Target, holo-[acyl-carrier-protein] synthase from a Gammaproteobacteria bacterium: MIKGVGIDLVDKSRIGSALKKHGINFENKILSKNESIELSQRKTFSKKISYISNNFACKEALSKVLGRGFSEGIRFKDIEILRNDEGKPFVNLYGKALDEAKVLSINNIQISISDSRESSIAMAIGESL

Starting nanobody, numbered sequentially along the chain: QVQLQESGGGLVQPGGSLRLSCAASGFTISGYTMGWFRQAPGKEREFVAASNWRRGVTNYADSVKGRFTISTDNAKNTVYLQMNSLNSGDTAVYYCAASRLNITLLRDPDDADYWGQGTQVTVSS

The two are predicted to dock like this:
Amino acid sequence: MIKGVGIDLVDKSRIGSALKKHGINFENKILSKNESIELSQRKTFSKKISYISNNFACKEALSKVLGRGFSEGIRFKDIEILRNDEGKPFVNLYGKALDEAKVLSINNIQISISDSRESSIAMAIGESL
Amino acid sequence: QVQLQESGGGLVQPGGSLRLSCAASGFTISGYTMGWFRQAPGKEREFVAASNWRRGVTNYADSVKGRFTISTDNAKNTVYLQMNSLNSGDTAVYYCAASRLNITLLRDPDDADYWGQGTQVTVSS
């Protein structure tokens, strides 16, 4: 059963500006430790921006699925977006994000990401299997 | 009736290998996060490894990474733990676990819905 759908569009230039202005503080606010490890594997500034932008769009889309904004106790790093060995994105929830998913009877999440040179788009589907 | 049944435990010399099996019945393992935990005498149950087939993901405790491999056989509805380069710190009762949550790493034993009875692994010192 589908419990919710979320979509988000992110302008990569805003991510680039935040990185230039705040550096590691911005990264640490948005990314989990495991996401930071994946980020370190991207070798150019452009690829780093794309990684952060894509994951940020996923986190925003998932917050819409959960029905709670990041100002309501869910931290960005509580929604962790990683890639498996085949490069497919998958989600781990922690803290308040996991608690809310349990309340909503969400035990599985589907994620899709697409990006262009300028933008990231992500879609999330929360479901009860 | 849901059941998880471990096998393959035993006594092994340091540096040796064992393969644990966990046969599941009453549910299909491909819809769950499957994992292994262990408990040494006087210690809390600790995470060892987990696998989620739908997400194509495995994860390991730092203490076993590179030595242990979790795998699944969906046709046999069975989860395995291949344990290589065993040392005395690996002596414990090993438990198979299953969780409905396909959205966590299953590192917290409180997230498990089902547990096996455990199988003893003893590494002689």

All structures and outcomes here are computed predictions, untested by experiment.

## Variant 1: R100->S/N102->K

In the binder's CDR3, R100 grazes target N107 and L129, while N102 shares a backbone hydrogen bond with target N107 and packs against N108. Which is predicted to bind more strongly, this variant or the starting reference?

Result: The reference, by far. The variant has no reliable modelled placement on the target, and neither substitution can be blamed alone.

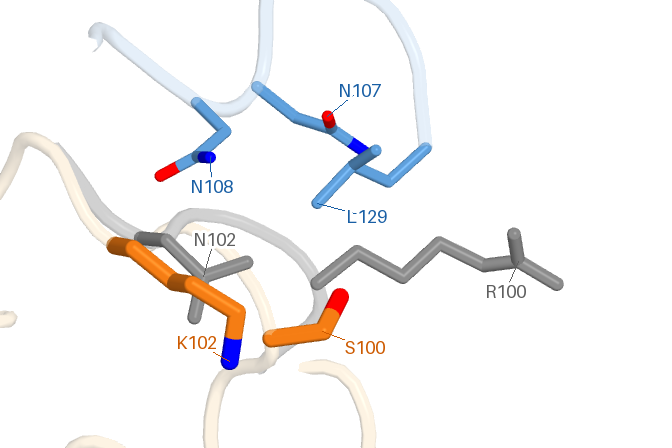
R100->S/N102->K near target N107, N108 and L129, with old side chains gray, new ones orange and target residues blue. These views use one predicted model apiece and draw its polar contacts as dashes; some don't hold up in repeat predictions, and the text doesn't count them.

## Variant 2: R54->Y/T104->H

Binder R54 in CDR2 brushes target K88 and L129, and T104 in CDR3 rests on target L98. Does replacing both make the binder less effective?

Result: Yes, predicted binding is much weaker. No dependable bound arrangement emerges, leaving the cause unresolved.

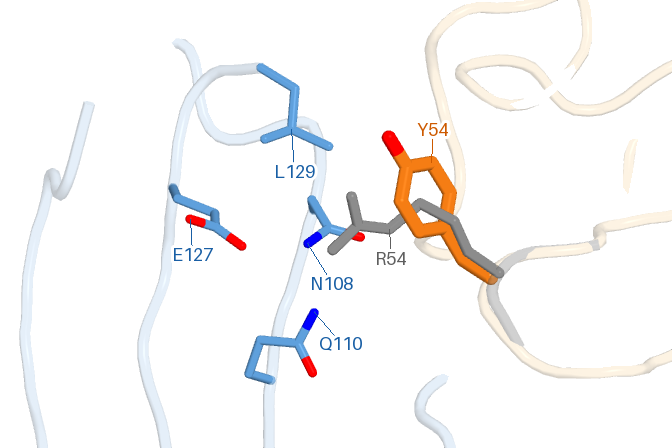
R54->Y near target N108, Q110, E127 and L129.

## Variant 3: D111->A

Binder D111 in CDR3 forms a salt bridge with target K102. What is the binding outcome with alanine?

Result: A large predicted reduction. The binder can no longer be placed with confidence, suggesting that the charge pair helps anchor it.

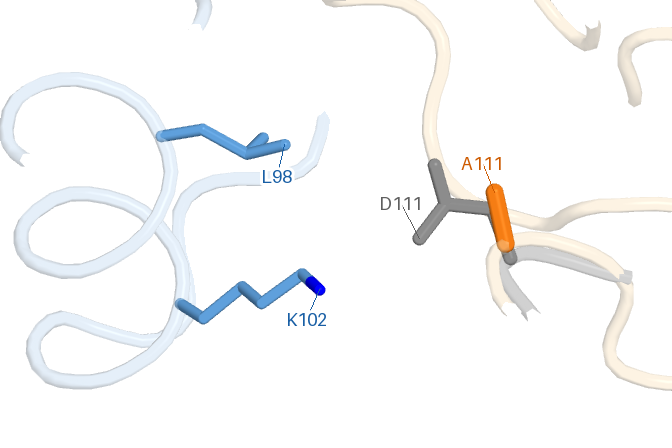
D111->A near target L98 and K102.

## Variant 4: T104->G

Binder T104 lies against target L98. How does removing its side chain affect the bound state?

Result: The modelled complex is destabilised. G104 only skims target N92. Lost packing on L98, or a more flexible loop, could account for this.

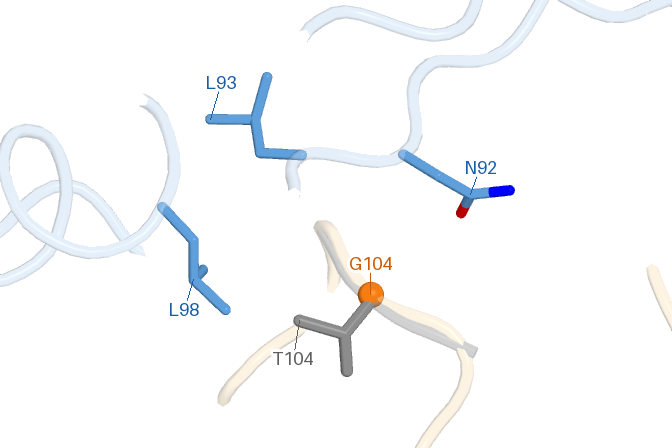
T104->G near target N92, L93 and L98.

## Variant 5: R55->Y/G56->R

In CDR2, binder R55 packs against target F90 and hydrogen-bonds to N92 and the V91 backbone. Its own backbone bonds to target N84, which binder G56 scarcely reaches. Is binding preserved, improved or reduced?

Result: Predicted binding improves, and this becomes the reference. Y55 keeps the N84 and F90 contacts, packs against target N108, and trades the V91 and N92 bonds for bonds to N108 and the I109 backbone. R56 adds a backbone bond to target N84, while binder N102 stops packing on N108. Tyrosine's ring and hydroxyl seem to suit this partly polar patch, though either substitution may contribute.

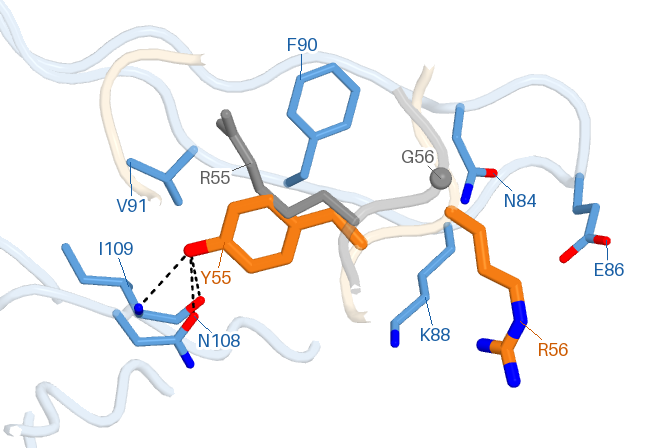
R55->Y/G56->R near target N84, E86, K88, F90, V91, N108 and I109.

## Variant 6: N102->L

Binder N102 now makes only its backbone bond with target N107. Which should bind more strongly, the leucine variant or the reference?

Result: The variant is predicted to be stronger and becomes the reference. L102 keeps the bond and restores packing on target N108, which probably helps seat the loop. Binder R100 gains a backbone bond to target N107, although T104 loses its packing on target L98.

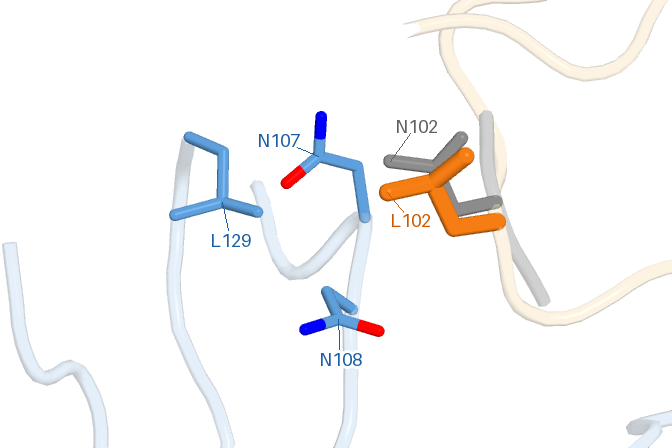
N102->L near target N107, N108 and L129.

## Variant 7: V57->W/L101->I

Binder V57 in CDR2 sits against target F90, and L101 in CDR3 against target K102 and N107. Do these substitutions render the binder less effective?

Result: Yes, in the prediction. W57 still meets F90, but I101 only grazes target L98, K102 and N107. Binder I103 exchanges packing on target L98 for V91 and I106. Isoleucine's earlier branching may fit poorly at 101, but its effect is not separated from tryptophan's.

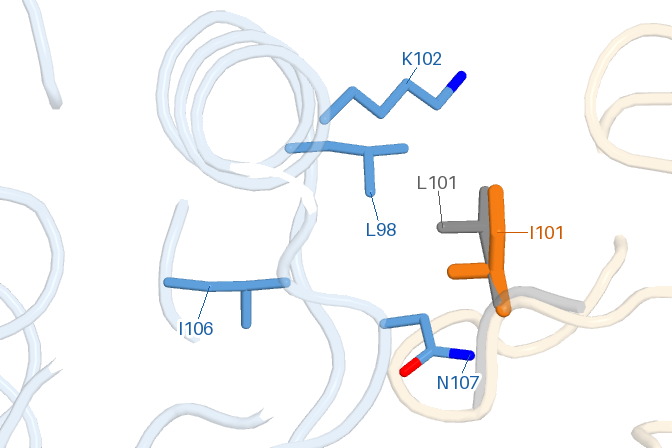
L101->I near target L98, K102, I106 and N107.

## Variant 8: A112->V

Binder A112 in CDR3 has no lasting contact with the target. What does valine do to binding?

Result: No meaningful shift is predicted, and the reference stays. V112 also makes no steady contact, so its extra bulk probably lies outside the interface.

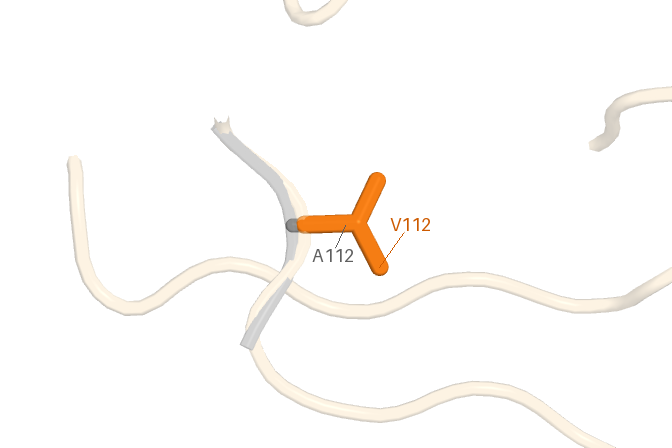
A112->V, with no target residue close enough to draw.

## Variant 9: D111->N

Binder D111 pairs with target K102. How does asparagine, similar in shape but neutral, affect the bound state?

Result: The computed complex is greatly destabilised. The salt bridge disappears and N111 merely brushes target L98, suggesting that shape cannot stand in for charge.

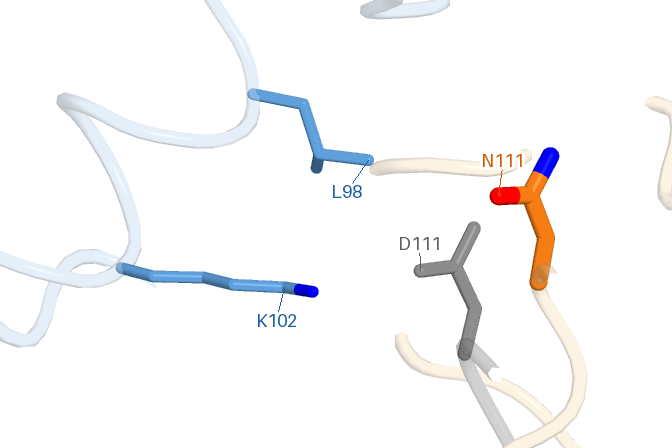
D111->N near target L98 and K102.

## Variant 10: R54->G

In the current reference, binder R54 forms a salt bridge with target E127. Does glycine preserve, improve or reduce binding?

Result: Predicted binding is reduced. G54 makes no persistent target contact, and the missing charge pair is a likely cause.

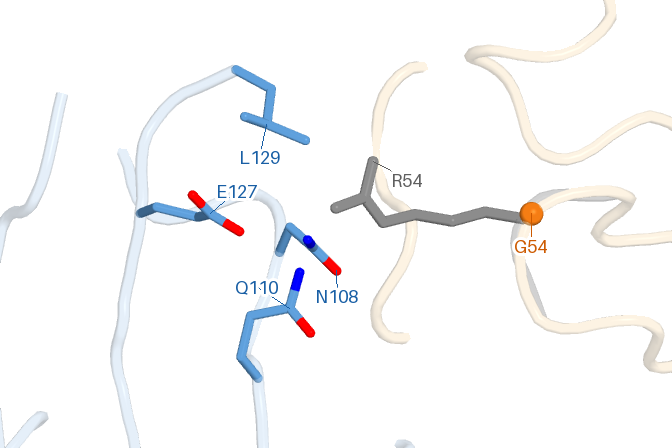
R54->G near target N108, Q110, E127 and L129.

## Variant 11: L102->R/D111->Q

Binder L102 bonds to the target N107 backbone and packs against N108, while D111 pairs with target K102. Does the variant or the reference bind more strongly?

Result: The reference, by a wide predicted margin. R102 keeps only the backbone bond. Q111 trades the salt bridge for packing on target Y94 and hydrogen bonds to N92 and the L93 backbone, and binder L105 gains contacts with target F90 and N92. However, Y55 loses its bond to target N108, R100 its bond to N107, and I103 its packing on L98. The new contacts apparently cannot compensate, and both substitutions may share the cost.

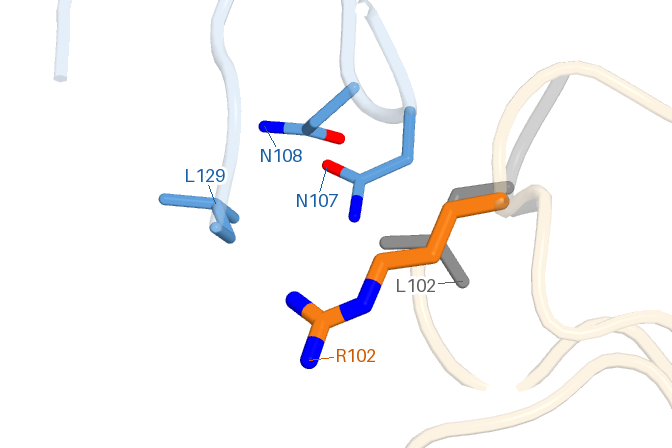
L102->R near target N107, N108 and L129.

## Variant 12: Y55->F

Binder Y55 packs against target F90 and N108 and hydrogen-bonds to N84, N108 and the I109 backbone. Is the binder less effective without the hydroxyl?

Result: Yes, modelled binding weakens. F55 retains only the backbone bond to N84 and the F90 packing, implying that the hydroxyl secures the link to N108 and I109.

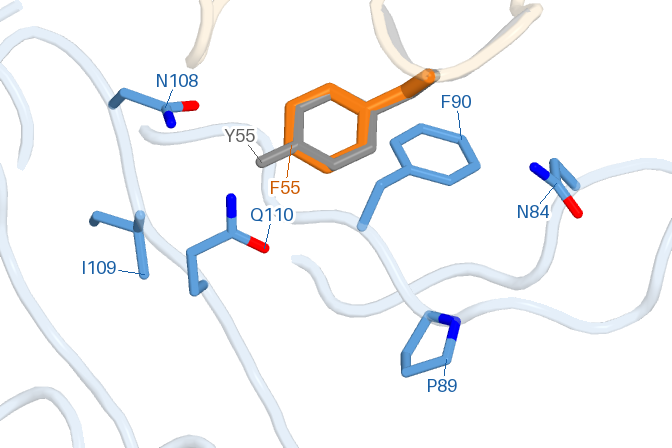
Y55->F near target N84, F90, N108 and I109.

## Variant 13: R100->L

Binder R100 hydrogen-bonds through its backbone to target N107. What is the outcome with leucine?

Result: A large drop in predicted binding. L100 keeps that bond, so the contacts do not explain the loss. Arginine's charge or its influence on loop shape may matter.

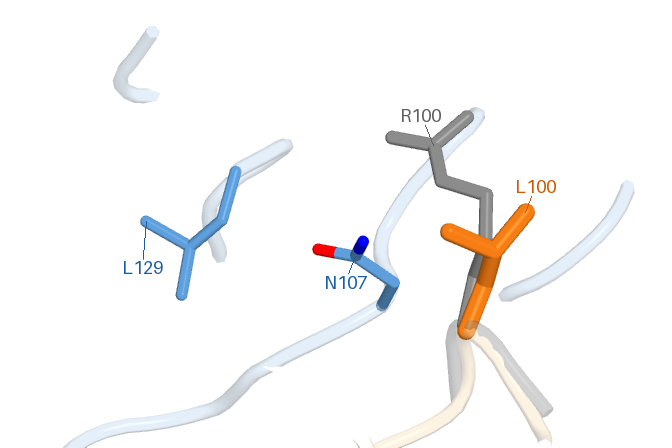
R100->L near target N107 and L129.

## Variant 14: L106->G

Binder L106 in CDR3 makes no steady target contact. How would you characterise glycine's impact on the bound state?

Result: The modelled complex is stabilised, and this becomes the reference. G106 has no steady contact either, but binder T104 regains its packing on target L98. The benefit looks indirect: glycine may let the loop settle more comfortably.

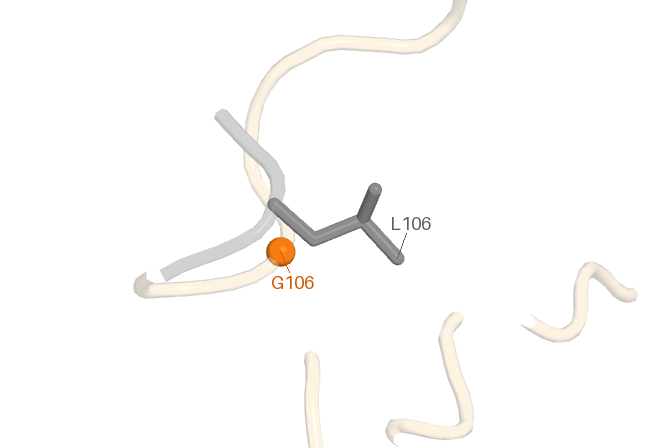
L106->G, with no target residue close enough to draw.

## Variant 15: Y55->Q

Binder Y55 now packs against target K88, F90 and N108, still bonding to N84, N108 and I109. Is binding preserved, improved or reduced with glutamine?

Result: Reduced, according to the prediction. Q55 holds only the N84 backbone bond and F90 packing. Its amide can form hydrogen bonds, but probably lacks the reach and rigidity to reproduce tyrosine's.

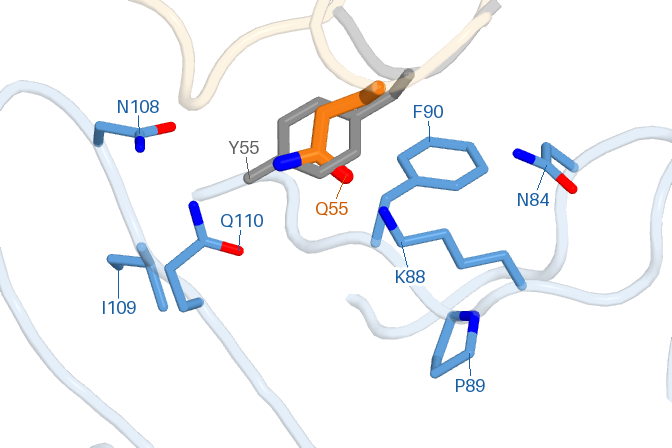
Y55->Q near target N84, K88, F90, N108 and I109.

## Variant 16: Y55->S

Binder Y55 spans from target N84, K88 and F90 to N108 and I109. Serine offers a hydroxyl without the ring. Which binds more strongly, variant or reference?

Result: The reference is predicted to be far stronger. S55 keeps just the N84 and F90 contacts, its hydroxyl presumably falling well short of N108 and I109.

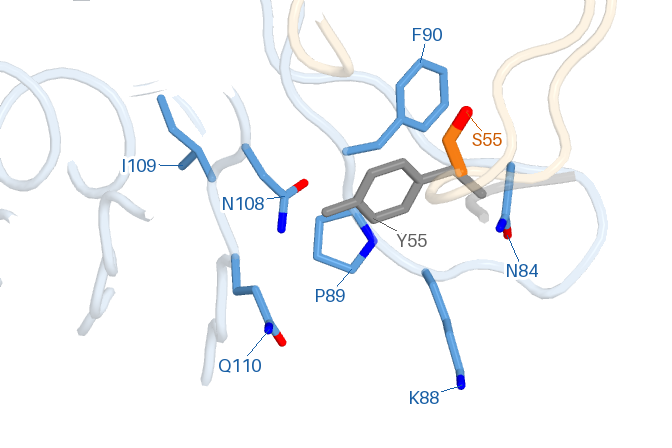
Y55->S near target N84, K88, F90, N108 and I109.

## Variant 17: D111->V

Binder D111 still forms its salt bridge with target K102. Does nonpolar valine make the binder less effective?

Result: Yes, computed binding is weaker. V111 only grazes K102, again pointing to the lost charge. The contacts do not show why the penalty is milder than it was for alanine or asparagine in earlier references.

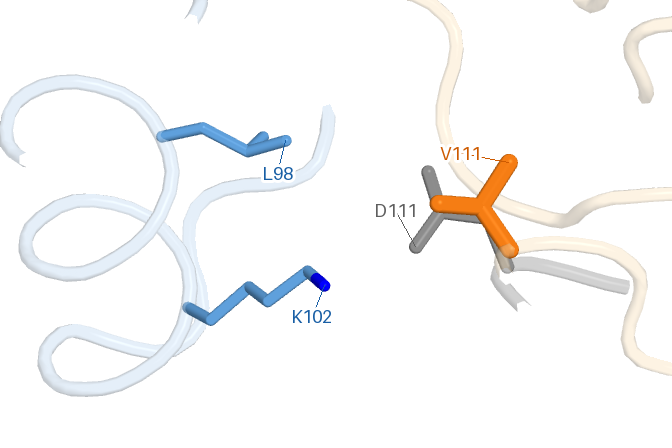
D111->V near target L98 and K102.

## Variant 18: L101->D/D111->T

Binder L101 rests on target N107, and D111 pairs with target K102. What happens to binding when both are replaced?

Result: A large predicted reduction. D101 scarcely reaches N107, and T111 has no lasting contact. Binder Y55 loses its packing on target K88 and F90 and its bond to N108. Elsewhere, binder R56 gains a salt bridge to target E86, K65 a hydrogen bond to target N34, and L105 packing on target F90. The losses seem to outweigh these gains, though each substitution's share is unknown.

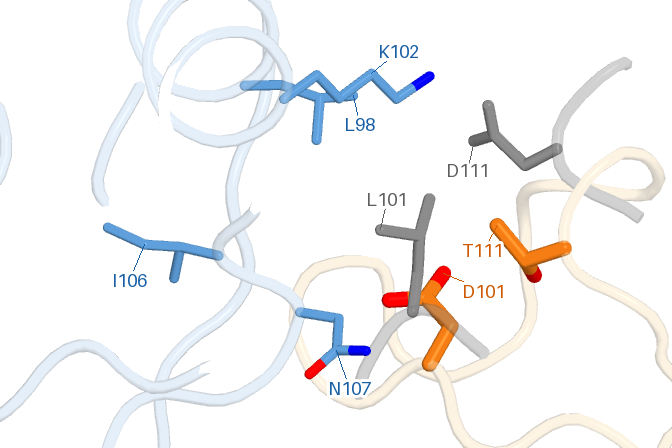
L101->D/D111->T near target L98, K102, I106 and N107.

## What this target wants from a binder

The best design carries R55->Y/G56->R/N102->L/L106->G and is predicted to bind far better than the start: QVQLQESGGGLVQPGGSLRLSCAASGFTISGYTMGWFRQAPGKEREFVAASNWRYRVTNYADSVKGRFTISTDNAKNTVYLQMNSLNSGDTAVYYCAASRLLITLGRDPDDADYWGQGTQVTVSS

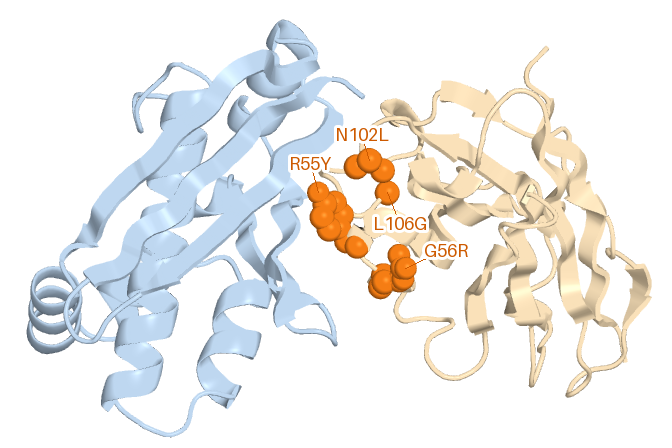
The final complex, with the target pale blue, the binder pale orange and the substituted side chains as orange spheres.

In the binder's CDR2, the predictions favor tyrosine at 55, long enough to pack on target F90 while bonding to N108 and I109. Phenylalanine, glutamine and serine all fall short. They also favor arginine at 54, near target E127. V57 adds packing on F90, while R56 is carried along without a separate test.

In CDR3, they favor aspartate at 111 opposite target K102, arginine at 100, and leucines at 101 and 102 against target N107 and N108. In the final model, R100 also bonds to the target L129 backbone. Binder I103, never substituted, bonds to the target L93 backbone and packs among L93, L98 and N107 to I109. Beside it, T104 covers target L98 and L105 meets target N92.

The predictions argue against neutralising position 111, putting leucine at 100, or trimming the contacting side chains at 54 and 104 to glycine. They do favor glycine at 106, where it removes no steady target contact.